# A minibinder against a DUF4325 domain-containing protein

We began with an 84-residue minibinder set against a DUF4325 domain-containing protein from a Chloroflexota bacterium. All structures here were generated by models, and all effects on binding were computed from them rather than measured.

Target: MDIALQAEPLYKDGSRSAGAQFAARLMAYLSESPDNRVVIDFSGVRTLGTGFADEAFGRLFLRLGAATFLSQLTFSNATRTVAASIDRAITMRVDSGASPEQFNNKVDS

Starting design: MSKEEKLKKFKELYEEAYKILKKEEEKYEEEPEDPDDPPLSDDLLQLLMVYAITRPLLKHNGIDEEDIDVMIEKLEERKEALEQ

In silico complex, binder last:
């Protein structure tokens, strides 16, 4: 499946809710089979809204896991700025999932 | 390989990817004449995305051994592609 993101109605909407719907669509398709592949083409995309990127890619990563994400999803034609937005979205979701309870009062063992 | 040995290898590959990405970024920033970022080369983008995806997992304990295997494979693959 090839997705030209600039042409996608959900990207054009750009809201957080649109990002969540985009992620849900990808997850449904990618979860049906390990043989399903998605290529997201970022041609013409100059920026990603923070909320859109968080839901479209950050939440998607948490739901798919690293193996599926790395094996079945590919990005093309992204700028450094767009790639950084995706990196940040994934990092923020993983950091939010890390529990701080473990280190404040029990540093050892 | 044990899970611990795989994590060490992954961390080493991850650090190499970071150095490659930083060095490539410096080539684009030598003269900041263009306010618009150009698209990354395909090989560089793939390495950056593998790096971005695997980066948070180094901070989070409990990485599955299967995930480590995939991450190592992808980092090696993308690094090798860029070095050609």
């Amino acid at each position: 499946m090839d997705i030209a993101l600039q042409a996608e109605p959900l990207y054009k909407d750009g809201s957080r809710s649109a990002g969540a719907q985009f992620a849900a669509r990808l997850m449904a398709y990618l979860s049906e089979s390990p043989d399903n592949r998605v290529v997201i083409d970022f041609s013409g995309v100059r920026t990603l809204g923070t909320g859109f990127a968080d839901e479209a890619f950050g939440r998607l990563f948490l739901r798919l896991g690293a193996a599926t994400f790395l094996s079945q999803l590919t990005f093309s034609n992204a700028t450094r700025t767009v790639a950084a937005s995706i990196d940040r979205a994934i990092t923020m979701r993983v950091d939010s999932g890390a529990s701080p309870e473990q280190f404040n009062n029990k540093v050892d063992s | 390989m044990s899970k611990e040995e795989k994590l060490k290898k992954f961390k080493e590959l991850y650090e190499e990817a970071y150095k490659i990405l930083k060095k490539e970024e410096e080539k684009y920033e030598e003269e900041p004449e263009d306010p618009d970022d150009p698209p990354l080369s395909d090989d560089l983008l793939q390495l950056l995305m593998v790096y971005a995806i695997t980066r948070p997992l180094l901070k989070h304990n409990g990485i599955d051994e299967e995930d480590i295997d995939v991450m190592i494979e992808k980092l090696e693959e993308r690094k090798e592609a860029l070095e050609q």

The binder's second helix lay across the target's strand at F75 and S76 and the neighbouring helices, presenting L45, M49 and I53. The loop before it followed target residues A78 to T81, while helix 3 rested against target L70. Salt bridges joined binder D36 and R55 to target R46 and D87, respectively.

Each new design mutated the incumbent, the best binder so far, and was compared with it.

## The far end of helix 2

With K59->R, predicted binding was unchanged. The lysine had only grazed target D95, whereas arginine formed a salt bridge with it, perhaps too exposed to water to add much.

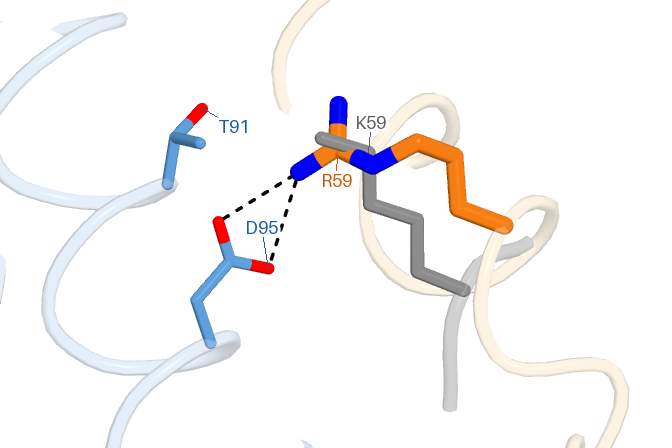
K59->R beside target T91 and D95, with the old side chain in gray, the new in orange and target residues in blue. Throughout, dashed lines are the polar contacts of just the one model drawn; the text goes by what most predictions agree on, which may be fewer bonds.

P56->V left predicted affinity about level. Valine kept proline's contact with target V94 and added T91. Binder H60 also reached target V94 and D95, but binder V50 left target L70. The starting design remained the incumbent.

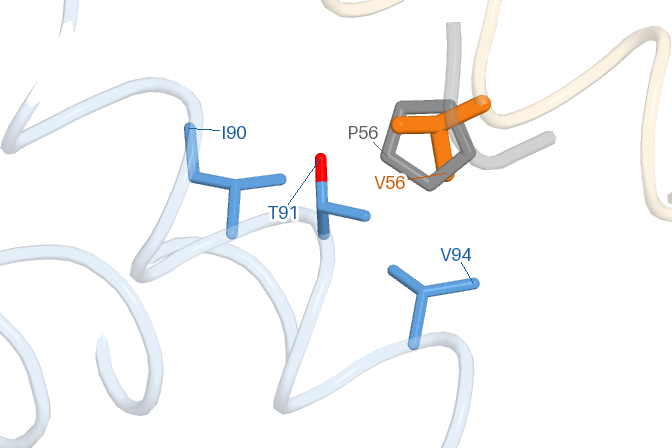
P56->V with target I90, T91 and V94.

## Helix 2 along the target's strand

Q46->M + K74->Y underperformed in silico. Glutamine had hydrogen-bonded to the backbone of target F75, and the helix 3 lysine had leaned on target L70. The mutant could not be placed reliably. Methionine cannot donate that hydrogen bond, though either mutation could have been responsible.

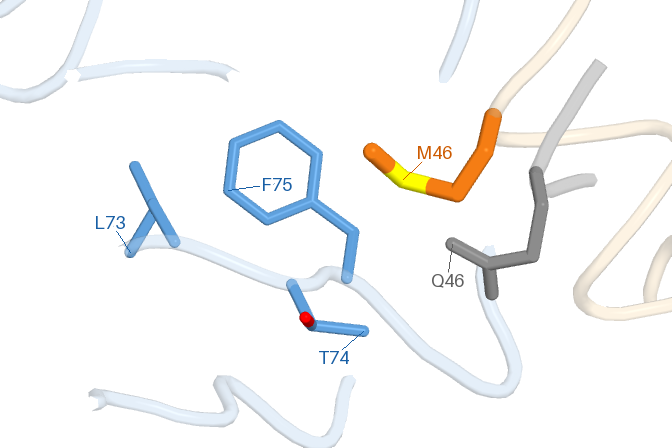
Q46->M near target L73, T74 and F75.

Q46->N + Y51->F gave a predicted gain and became the incumbent. The shorter amide kept the bond to target F75, while neither aromatic at position 51 touched the target consistently. Binder D42, D67 and K74 picked up target S76, A66 and S71, respectively. Asparagine may have drawn the surfaces closer, but neither mutation was tested alone.

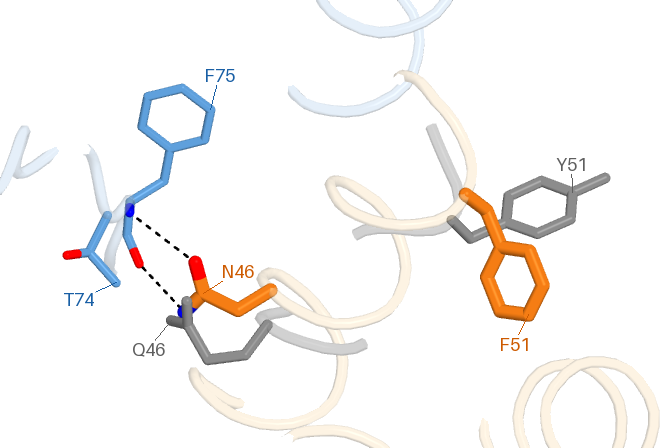
Q46->N + Y51->F with target T74 and F75.

L45->N was predicted to weaken binding sharply. Leucine had nestled against target F75, S76 and A78, and without it no dependable pose emerged. A polar amide was probably a poor substitute for that hydrophobic packing.

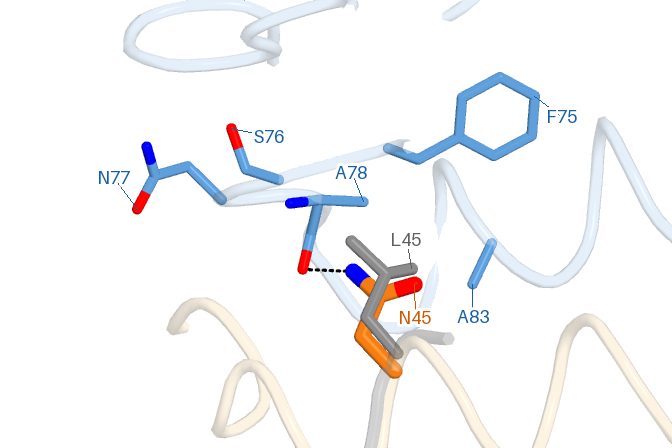
L45->N among target F75, S76, N77, A78 and A83.

M49->F + D67->K brought a large predicted loss. Methionine had fitted among target F75, A83 and I86; the rigid ring missed A83. In helix 3, lysine gave up aspartate's contact with target A66 and its hydrogen bond to the A67 backbone. Binder P56 and V70 lost packing too. Either mutation could have loosened the fit.

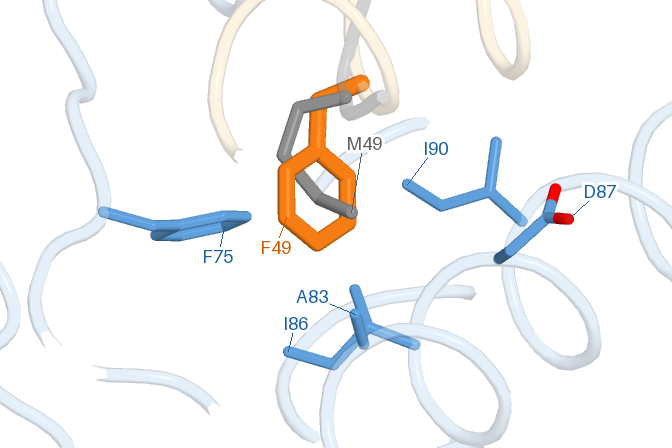
M49->F with target F75, A83, I86, D87 and I90.

For L40->Q + M49->W, predicted affinity was far lower, and the binding mode became uncertain. The loop leucine had packed against target T79 and R80 and made a backbone hydrogen bond with A78. Glutamine may have unsettled that loop, or tryptophan may have overfilled methionine's pocket.

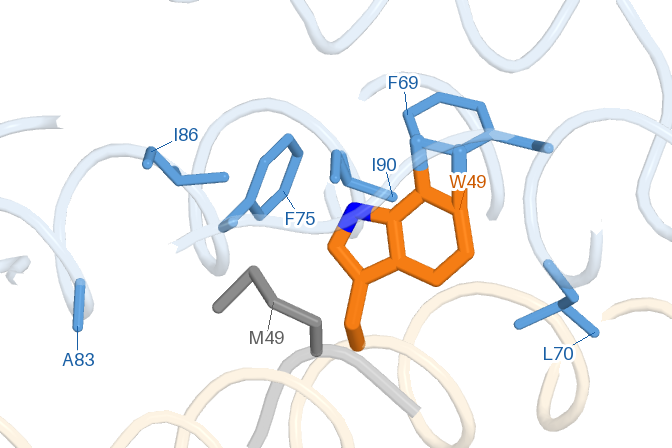
M49->W with target F69, L70, F75, A83, I86 and I90.

L48->V + M49->R fell far below the incumbent in silico, again without a trustworthy pose. Binder L48 had no persistent contact in the incumbent, so the likelier cause was a charge placed among target F75, A83 and I86, although valine is also less at home in a helix.

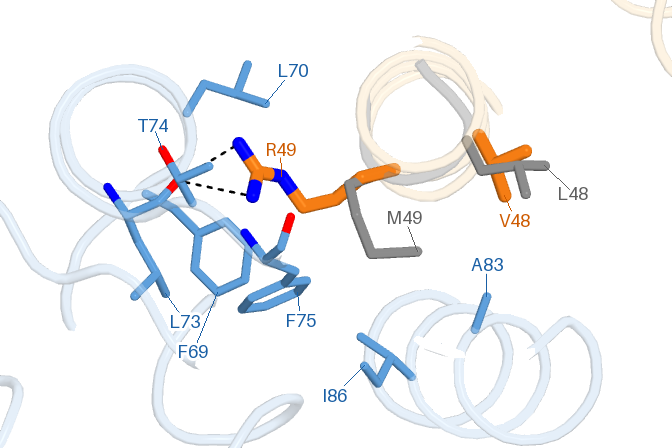
L48->V + M49->R near target F69, L70, F75, A83 and I86.

## The helical face, the strand and the loop

P56->I reduced predicted binding. Proline had touched target T91 and V94; isoleucine reached F61, I90 and V94. Binder L57 gained target A66, but binder M49, V50 and D67 each lost packing. The larger side chain may have improved its local fit at the expense of the rest.

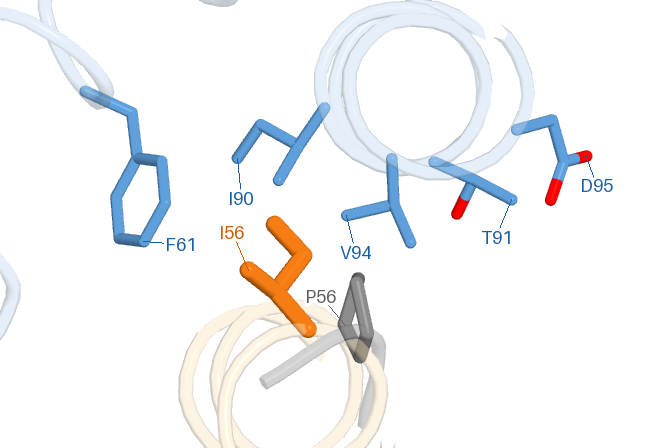
P56->I with target F61, I90, T91, V94 and D95.

N46->L produced a steep predicted loss and no convincing pose. Leucine resembles asparagine in shape but cannot hydrogen-bond to the backbone of target F75, so this single mutation suggested that the amide mattered.

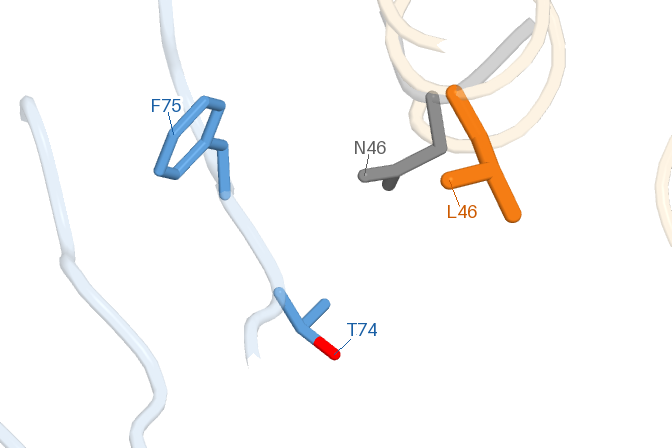
N46->L beside target T74 and F75.

P39->S + K74->I was predicted to weaken binding. Serine kept proline's contact with target N77 and added a hydrogen bond to its backbone, while isoleucine, like lysine, lay against target L70 and S71. Contacts along helix 3 rearranged, and binder D67 lost its hydrogen bond to target A67. That loss, or a floppier loop, might have outweighed the new bond.

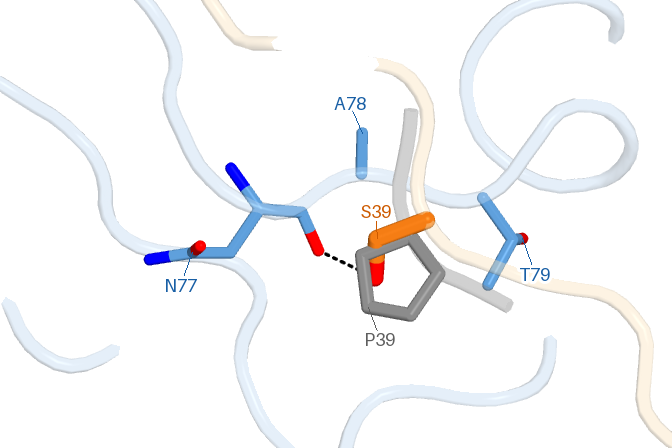
P39->S with target N77, A78 and T79.

L48->R made no clear difference in silico. Arginine reached target A83, where leucine had made no lasting contact. Binder Y28 and E31 engaged target R80, but binder D37 lost contacts with target T79 and T81. The trade was apparently even, and the incumbent stayed.

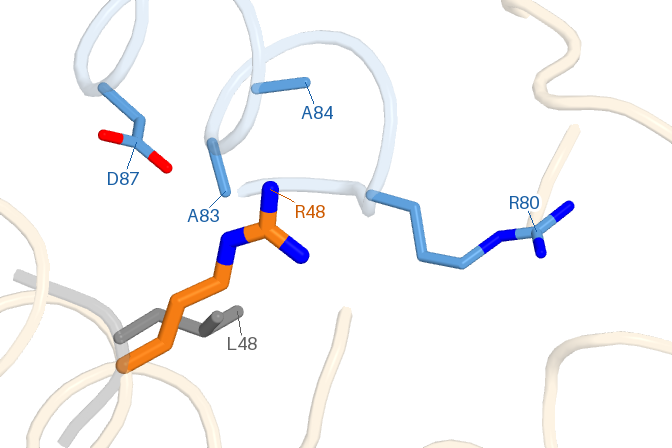
L48->R with target R80, A83, A84 and D87.

With Y28->Q + P56->I, predicted affinity was lower. The helix 1 tyrosine had brushed target R80, which glutamine did not hold. Isoleucine added target I90 to proline's T91 and V94, but binder V50 slipped off target L70. The outcome echoed isoleucine alone, leaving the effect of Y28->Q unclear.

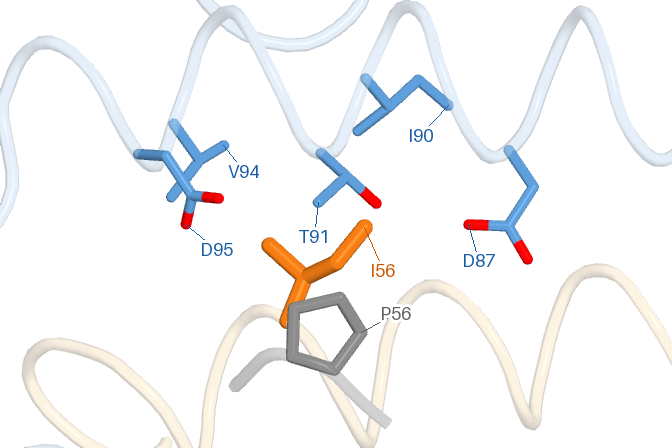
P56->I with target D87, I90, T91, V94 and D95.

## The length of helix 2, and helix 3

P56->V + H60->K outperformed the incumbent in silico and replaced it. The pose shifted, and valine met target F61, I90 and T91, where proline had met T91 and V94. Lysine abandoned histidine's contact with target A98. Binder K11 and L58 reached target F103, while binder D37, M49 and V50 each lost a contact. Valine alone had been neutral in the starting design, so the gain could have come from lysine, the pairing or the changed background.

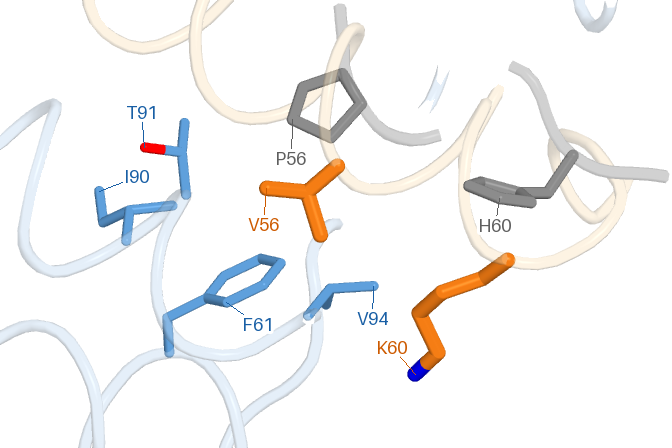
P56->V + H60->K with target F61, I90, T91 and V94, the old binder laid onto the new pose.

Predicted binding was greatly reduced by N46->R + R55->P, and no reliable complex formed in the model. The pair removed both the amide that bonded to target F75 and the arginine that paired with target D87. Proline may also have kinked helix 2; these effects could not be separated.

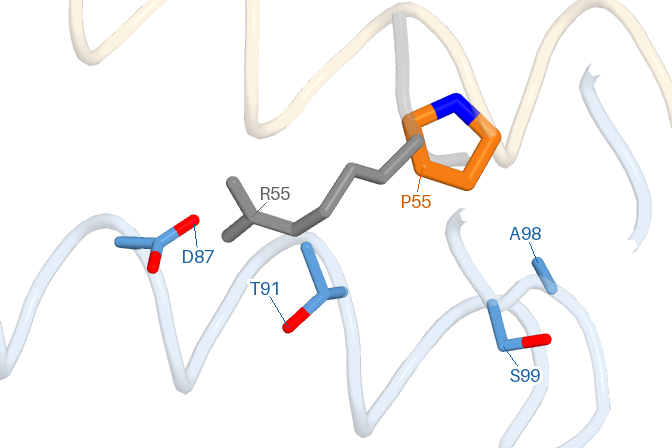
R55->P near target D87, T91, A98 and S99.

M71->I, in helix 3, was predicted to strengthen binding and was kept. Both side chains only skimmed target L70, so local contacts did not explain the gain. Elsewhere, binder D37 formed hydrogen bonds with target T81, binder N46 packed against target F75, and the contacts with target F103 disappeared.

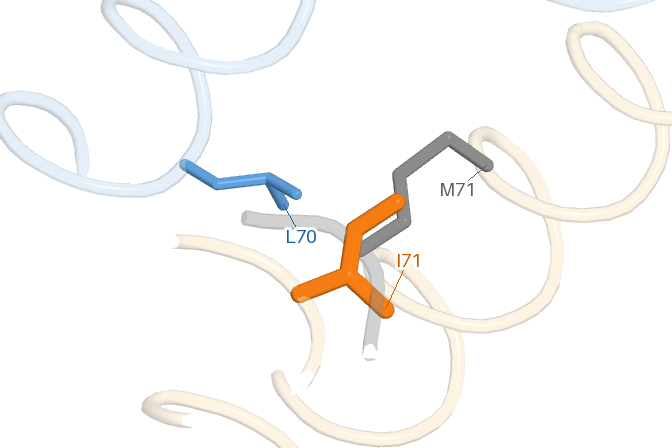
M71->I beside target L70.

## What this target wants

The best design carried Q46->N + Y51->F + P56->V + H60->K + M71->I. It far outperformed the start in silico, with a confidently modelled interface.

Final design: MSKEEKLKKFKELYEEAYKILKKEEEKYEEEPEDPDDPPLSDDLLNLLMVFAITRVLLKKNGIDEEDIDVIIEKLEERKEALEQ

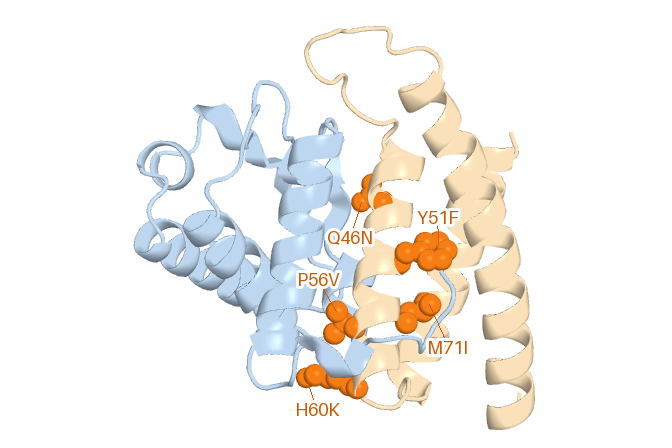
The final complex, with the target in pale blue, the binder in pale orange and side chains that differ from the start as orange spheres.

The predictions favor a hydrophobic stripe along binder helix 2: leucine at 45 against target F75, S76 and A78, flexible methionine at 49 among F75, A83 and I86, and compact valine at 56 against F61, I90, T91 and V94. Binder I53, never varied, filled the space between. Position 46 did best with a neutral amide bonded to the backbone of target F75.

Around that core, the model retained binder L40 and D37 along target A78 to T81, binder D67, V70 and K74 over target A67 and L70, and salt bridges from binder D36, R55 and K59 to target R46, D87 and D95, respectively.

The predictions argue against asparagine at binder position 45, losing the amide at 46, and isoleucine at 56. Aromatic or charged residues at 49 and proline at 55 also look risky, though they were tried only alongside other mutations. Extra local contacts often brought no predicted gain, so each mutation is best judged across the whole interface.